Client: The target is a bacterial DUF309 domain-containing protein: MPTGPESTKKCQDSPSGQLLLGIRQFNAAQWYECHETLELLWIPATGDLRNLYQGIIQLAIALHHWRNGNFSGAVSLLDGGVGYLRKLPQTCLWIDVEGLIRQAESVKEQLASLGRLGMAELDPDCIPKIVTVSV

The starting nanobody is: QVQLVESGGGMVQPGGSLRLSCAASGFTFSDYNMSWVRRAPGKGPEWVSVINPKGSLTSYADSVEGRFTISRDNAKNTLYLQMNSLKPEDTALYYCARGSSSLRGGEKDYWGQGTQVTVSS

In silico complex, binder last:
């Protein structure tokens, strides 16, 4: 696929304004909107940045599914999102990737314990937030 | 079967304008991100622009921002690219592309056959 401005960035670079908007949306539990915002970054992206955007998008839509009572959709996309994020260094575009993975794994473990019938009882303090790191 | 058919290319002098169209069929057009991609002579493909399903969000390559405008008409299953202030370096074969899904792996991109844009004096 062709390259664009986002496809030339590296994990060491600063986040774009559109990524910052997506992060704010994610952290405000506007998960569907986060997906719409980051999808446009994901389409032209390659390499590590493509994995970063796809990982965050899948976590966002996993949480959207969780909130809407779709247990299998939530678990599947938590797994998928973590899979993409694990391909990255611990930090990418100032995002604490390692921390985000740990939060997503914690949610996955709780959902496995709660099961389909108990999924609404997920601890709200365990809902992931994307943390940026100081450079 | 997914089909994307580009049109509206041609020869134009520098500073001129063209409007490209892409007729889409074989899928629910309004569910997909859509892109314009171009291939200049002797070059690999270059992403030009993308638009989300609703048409509310767009993005552009630096080389065309401010000069090109992507749009869509979901009622007509048609994607557009308005190209203004054309330069010789915009000379390329322009393709309409349907974006893959970030929610699933392995979904393929689909491309049209392209429409030629030539900018020369």
């Amino acid at each position: 696929m062709p390259t664009g401005p986002e496809s030339t960035k590296k994990c060491q670079d600063s986040p774009s304004g559109q990524l910052l908007l997506g992060i704010r949306q994610f952290n405000a539990a506007q998960w569907y909107e986060c997906h719409e915002t980051l999808e446009l970054l994901w389409i032209p992206a390659t390499g590590d940045l493509r994995n970063l955007y796809q990982g965050i998008i899948q976590l966002a839509i996993a949480l959207h599914h969780w909130r809407n009572g779709n247990f299998s959709g939530a678990v599947s996309l938590l797994d998928g999102g973590v899979g993409y994020l694990r391909k990255l260094p611990q930090t990418c575009l100032w995002i604490d990737v390692e921390g985000l993975i740990r939060q997503a794994e914690s949610v996955k473990e709780q959902l496995a314990s709660l099961g389909r019938l108990g999924m609404a009882e997920l601890d709200p303090d365990c809902i992931p937030k994307i943390v940026t790191v100081s450079v | 079967q997914v089909q994307l058919v580009e049109s509206g290319g041609g020869m134009v002098q520098p500073g001129g304008s063209l409007r490209l169209s892409c007729a889409a069929s074989g899928f629910t057009f309004s569910d997909y991100n859509m892109s314009w991609v171009r291939r200049a002579p002797g070059k690999g493909p270059e992403w030009v622009s993308v638009i989300n399903p609703k048409g509310s969000l767009t993005s552009y390559a630096d080389s065309v921002e401010g000069r090109f405008t992507i749009s869509r008409d979901n009622a007509k299953n048609t994607l557009y690219l308005q190209m203004n202030s054309l330069k010789p370096e915009d000379t390329a074969l322009y393709y309409c592309a349907r974006g893959s899904s970030s929610l699933r792996g392995g979904e393929k991109d689909y491309w049209g056959q392209g429409t030629q844009v030539t900018v020369s004096s």

Consultant: Every structure and effect on binding here comes from computation, not experiment.

Client: Numbering sequentially along each chain, how does V50Y/L57N in the binder's CDR2 fare?

Consultant: It is a large predicted loss, so the start remains the incumbent. V50 rests against target L40 and I43, and L57 against L40. The variant cannot be placed reliably, but tyrosine may crowd this hydrophobic patch, or asparagine may cover it poorly.

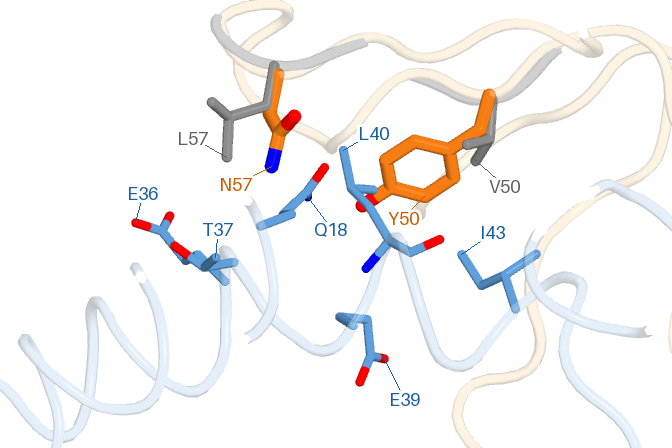
V50Y/L57N is laid onto the earlier pose near target L40 and I43, with old side chains gray, new ones orange and target residues blue. The close-ups each come from a single predicted structure, whose polar contacts are dashed; a bond that most other predictions lack is treated as absent in the text.

Client: What about L103N in CDR3?

Consultant: The calculation strongly disfavors it. Leucine meets target I61, and with asparagine the binding mode becomes uncertain. A polar amide is probably a poor partner for that nonpolar side chain.

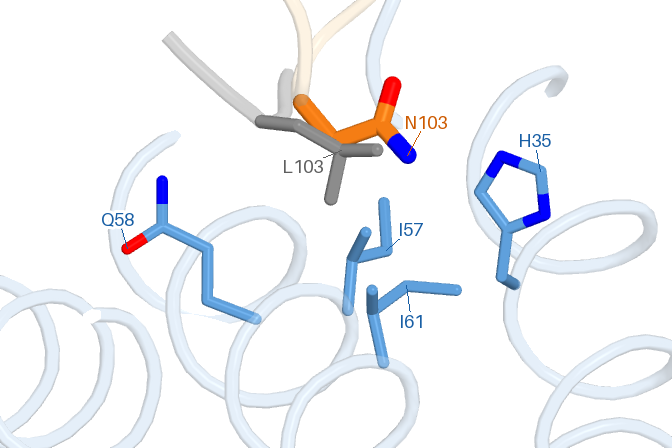
L103N is shown with target H35, I57, Q58 and I61.

Client: And V50L/L57Y in CDR2?

Consultant: It is predicted to be harmless but no better, so the incumbent stays. Leucine keeps valine's contacts with target L40 and I43, while tyrosine holds L40 and also reaches Q18. Both positions apparently accept some extra bulk.

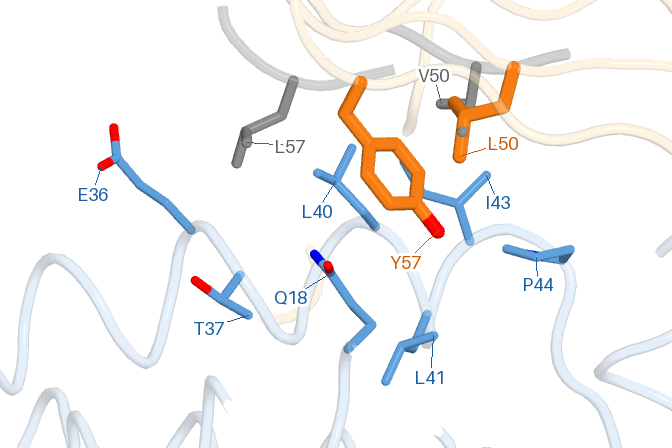
V50L/L57Y appears beside target Q18, L40 and I43.

Client: What does D109I in CDR3 do?

Consultant: It is expected to hurt badly. Aspartate lies against target M1, and the variant has no dependable pose. That contact alone doesn't explain so large an effect.

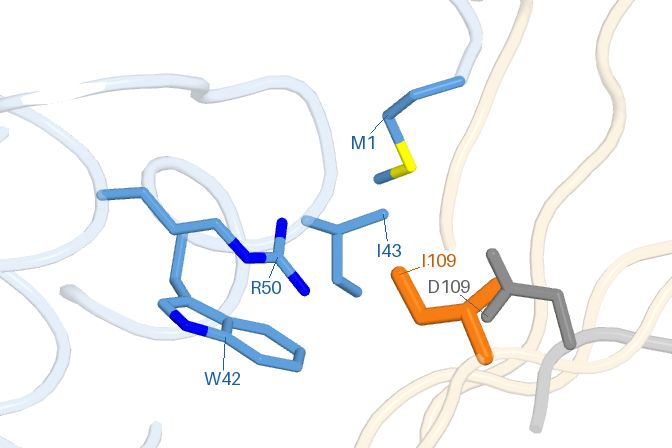
D109I is drawn with target M1, W42, I43 and R50.

Client: How about N33M in CDR1?

Consultant: That is a predicted loss. Asparagine touches target I43, which might seem a natural partner for methionine, but the new complex is too uncertain to show what goes amiss.

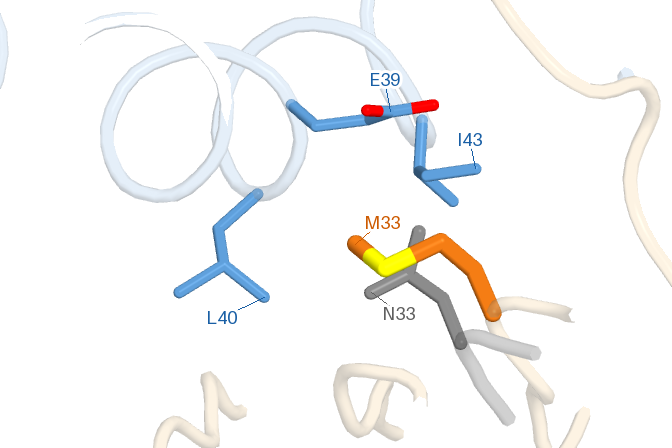
N33M is shown near target E39, L40 and I43.

Client: And N52V/K54N in CDR2?

Consultant: The pair is disfavored. N52 sits against target L40 and K54 grazes E36, while the variant's placement is unresolved. Losing a positive charge near that glutamate could matter, though neither mutation is isolated.

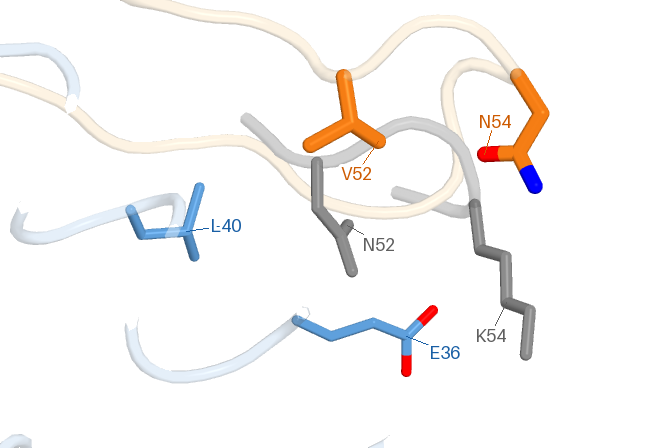
N52V/K54N appears with target E36 and L40.

Client: What happens with N33L/T58Y, across CDR1 and CDR2?

Consultant: Predicted binding is about unchanged, and neither mutation is kept. Residue 33 trades target I43 for E39, and binder S102 also settles against E39. Tyrosine, like threonine, only skims target L40. The contacts gained may simply offset the one lost.

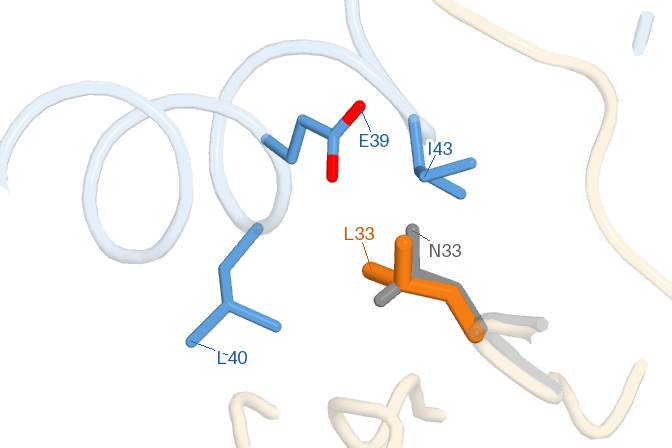
N33L is drawn beside target E39, L40 and I43.

Client: What about G99S in CDR3?

Consultant: It is a predicted gain and becomes the incumbent. Glycine has no steady target contact, whereas serine reaches target I43. Binder S102 also gains a backbone hydrogen bond to target E39 and packing against Q54. Replacing flexible glycine may both fill a gap and steady the loop.

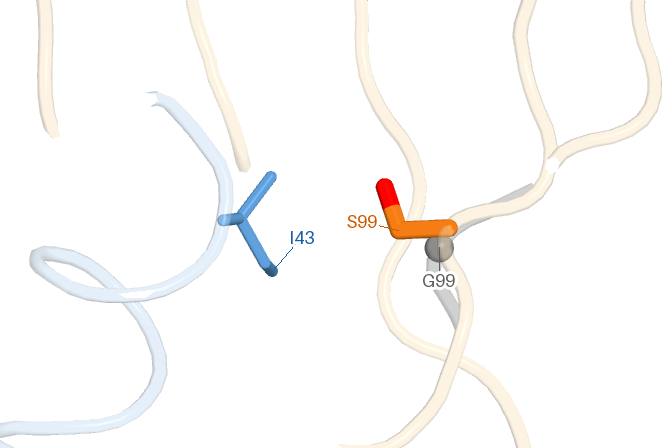
G99S is shown with target I43.

Client: On that background, how does S102R/L103F in CDR3 do?

Consultant: It is predicted to be very harmful. S102 nestles against target W42, Q54 and I57, hydrogen-bonding to E39 through its side chain and to E39, Q54 and Q58 through its backbone. L103 meets target H35 and I61. Afterward, arginine merely brushes E39 and I61, and phenylalanine E39. Binder L57 picks up target T37, but V50 loses I43. Arginine may be too big for serine's niche, though this design cannot separate the mutations.

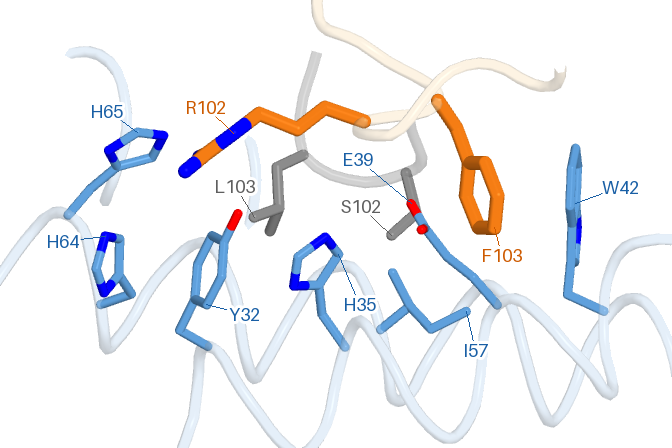
S102R/L103F is shown with the old binder laid onto the new pose, near target H35, E39, W42 and I57.

Client: And S102K alone?

Consultant: Another large predicted loss. Serine's hydrogen-bond network gives way to a complex with no trustworthy pose. Although lysine could in principle pair with target E39, fit seems to matter more here than complementary charge.

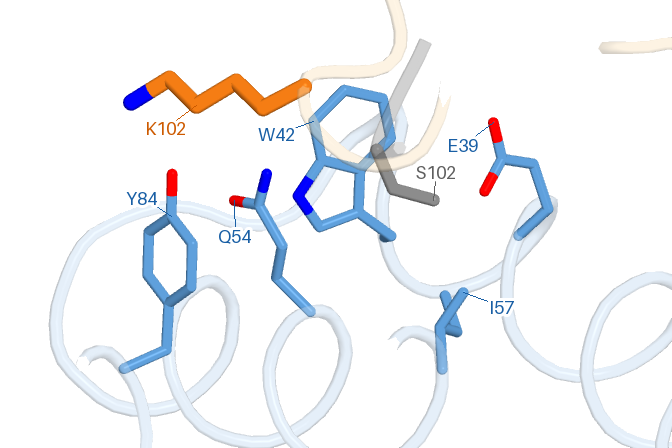
S102K is laid onto the earlier pose among target E39, W42, Q54 and I57.

Client: What about N33F/S99M, in CDR1 and CDR3?

Consultant: The calculation strongly favors it, making it the new incumbent. Where asparagine meets only target I43, phenylalanine spans E36, E39, L40 and I43 along a helix. Methionine keeps serine's contact with I43 while offering more nonpolar surface, and binder N52 now touches and hydrogen-bonds to target E36. Broader coverage of the helix plausibly explains the gain, but the credit belongs to the pair.

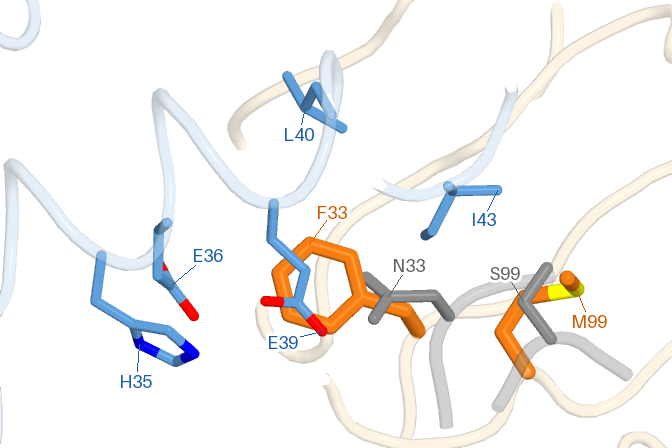
N33F/S99M appears with target E36, E39, L40 and I43.

Client: With those in place, what does S101M in CDR3 do?

Consultant: It is expected to hurt severely. Serine only just reaches target E39 and W42, and the variant has no reliable placement. Perhaps a long side chain disturbs the loop next to binder S102.

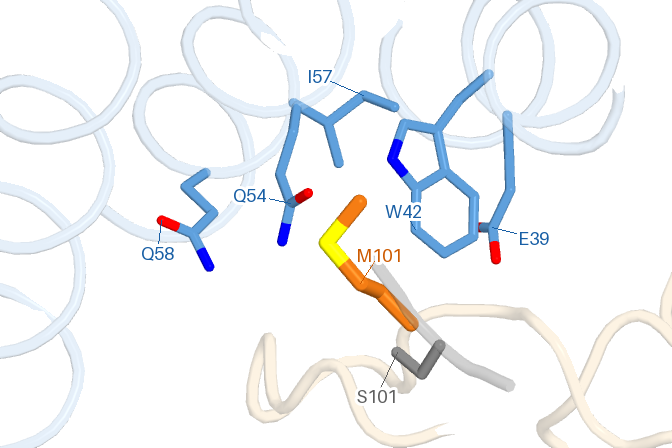
S101M is drawn near target E39, W42 and Q54.

Client: And F33Y/S102A, in CDR1 and CDR3?

Consultant: This design is disfavored. Tyrosine retains target E39, L40 and I43 but loses E36, as does binder N52. Alanine preserves serine's packing and backbone hydrogen bonds, yet lacks the hydroxyl that bonds to target E39. Either change could be responsible.

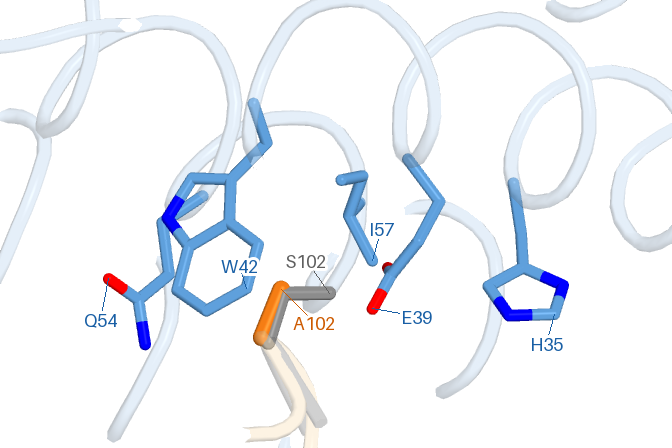
S102A is shown among target E39, W42, Q54 and I57.

Client: How does F33N/M99E fare?

Consultant: It brings a large predicted loss. Residue 33 shrinks back to touching only target I43, binder N52 loses target E36, and binder S59 loses L40. Glutamate still reaches I43, but puts a charge against a hydrophobic side chain on an acidic helix, which may compound the loss of the ring.

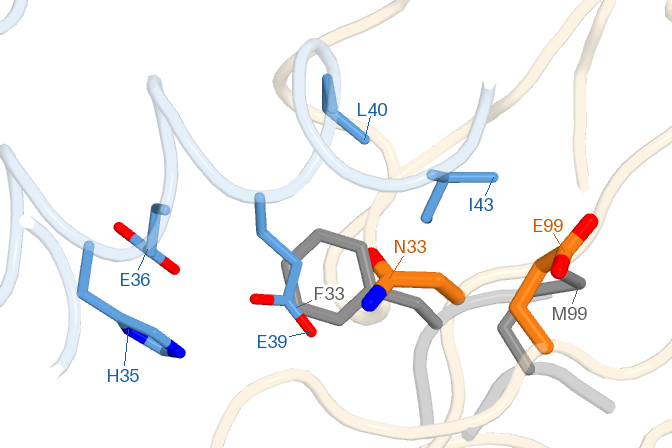
F33N/M99E appears beside target E36, E39, L40 and I43.

Client: What about L103S in CDR3?

Consultant: It is predicted to be harmful. Leucine presses on target Q58 and I61, while serine makes only glancing contact with those and L77. Binder L57 gains target L40, but framework P45 loses its backbone hydrogen bond to target T3. As with asparagine, lost hydrophobic packing is the likely cost.

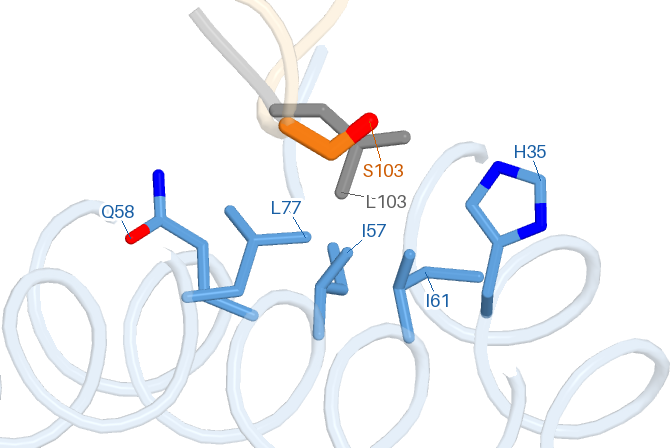
L103S is drawn with target Q58, I61 and L77.

Client: And S101T in the same loop?

Consultant: The calculation is essentially indifferent, so the incumbent stands. Threonine skims target E39 and W42 just as serine does, though binder L103 loses target Q58. An extra methyl group seems tolerable where methionine's length is not.

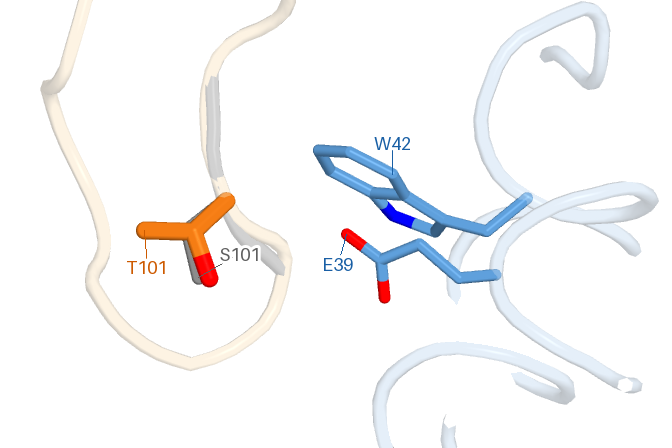
S101T is shown beside target E39 and W42.

Client: What does S35I/T58F do, in CDR1 and CDR2?

Consultant: It is expected to hurt. Before and after, residue 35 hardly reaches target I43, and residue 58 hardly reaches L40. Meanwhile binder P45 loses its backbone bond to target T3, and binder S59 loses L40. The added bulk may shift the binder without adding useful packing.

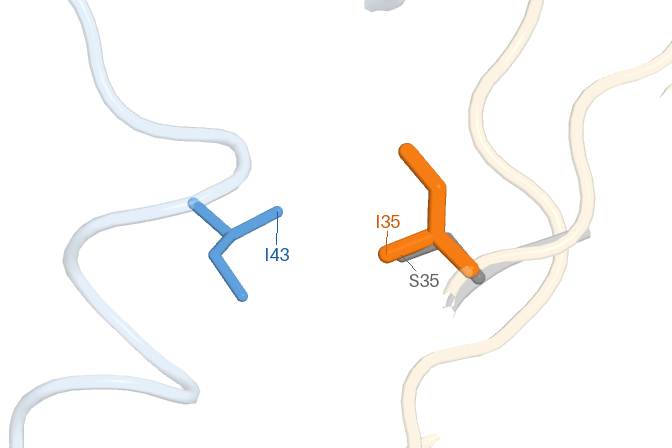
S35I appears with target I43.

Client: How about L103F by itself?

Consultant: It is predicted to be neutral and is not carried forward. Phenylalanine keeps target I61 and exchanges Q58 for H35 and L77, while binder L57 gains target L40. Either hydrophobic residue seems to serve, which points to arginine as the main problem in S102R/L103F.

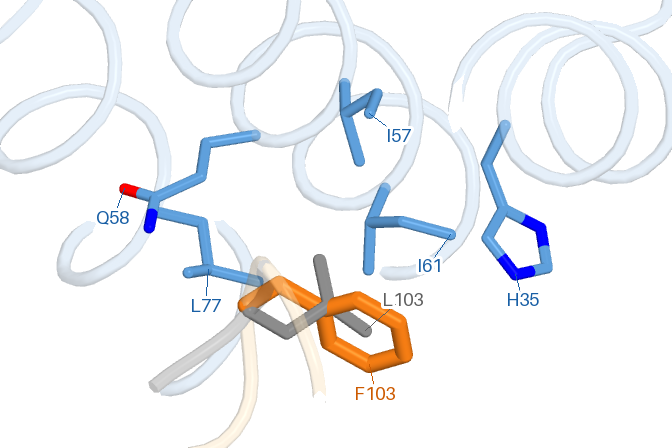
L103F is drawn among target H35, Q58, I61 and L77.

Client: Which design ranks highest overall?

Consultant: The one carrying N33F/G99M relative to the start, with a confidently modelled interface and much better predicted binding: QVQLVESGGGMVQPGGSLRLSCAASGFTFSDYFMSWVRRAPGKGPEWVSVINPKGSLTSYADSVEGRFTISRDNAKNTLYLQMNSLKPEDTALYYCARMSSSLRGGEKDYWGQGTQVTVSS

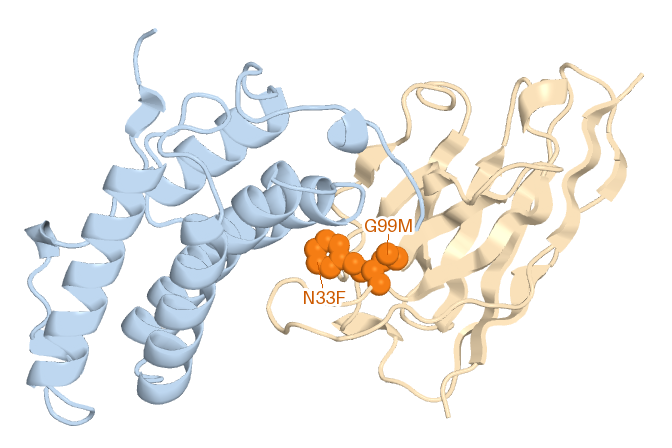
The whole final complex shows the target in pale blue and the binder in pale orange, with the side chains of N33F/G99M as orange spheres.

Client: So what does this target want from a binder?

Consultant: The predictions favor covering the target helix from E36 to I43 with phenylalanine at binder position 33 together with methionine at 99, supported by an aliphatic residue at 50 and by N52 hydrogen-bonding to target E36. In CDR3 they favor a small residue at 101, serine at 102 for its close fit and hydrogen bonds, and leucine or phenylalanine at 103 against target I61. Framework V37, P45, W47 and W111 hold the target's N-terminal loop in the model, though no design varies them.

The calculation disfavors long, positively charged side chains at 102, small polar ones at 103, methionine at 33 or 101, and isoleucine in place of D109. Added hydrophobic bulk is expected to help only where its shape suits the target's surface.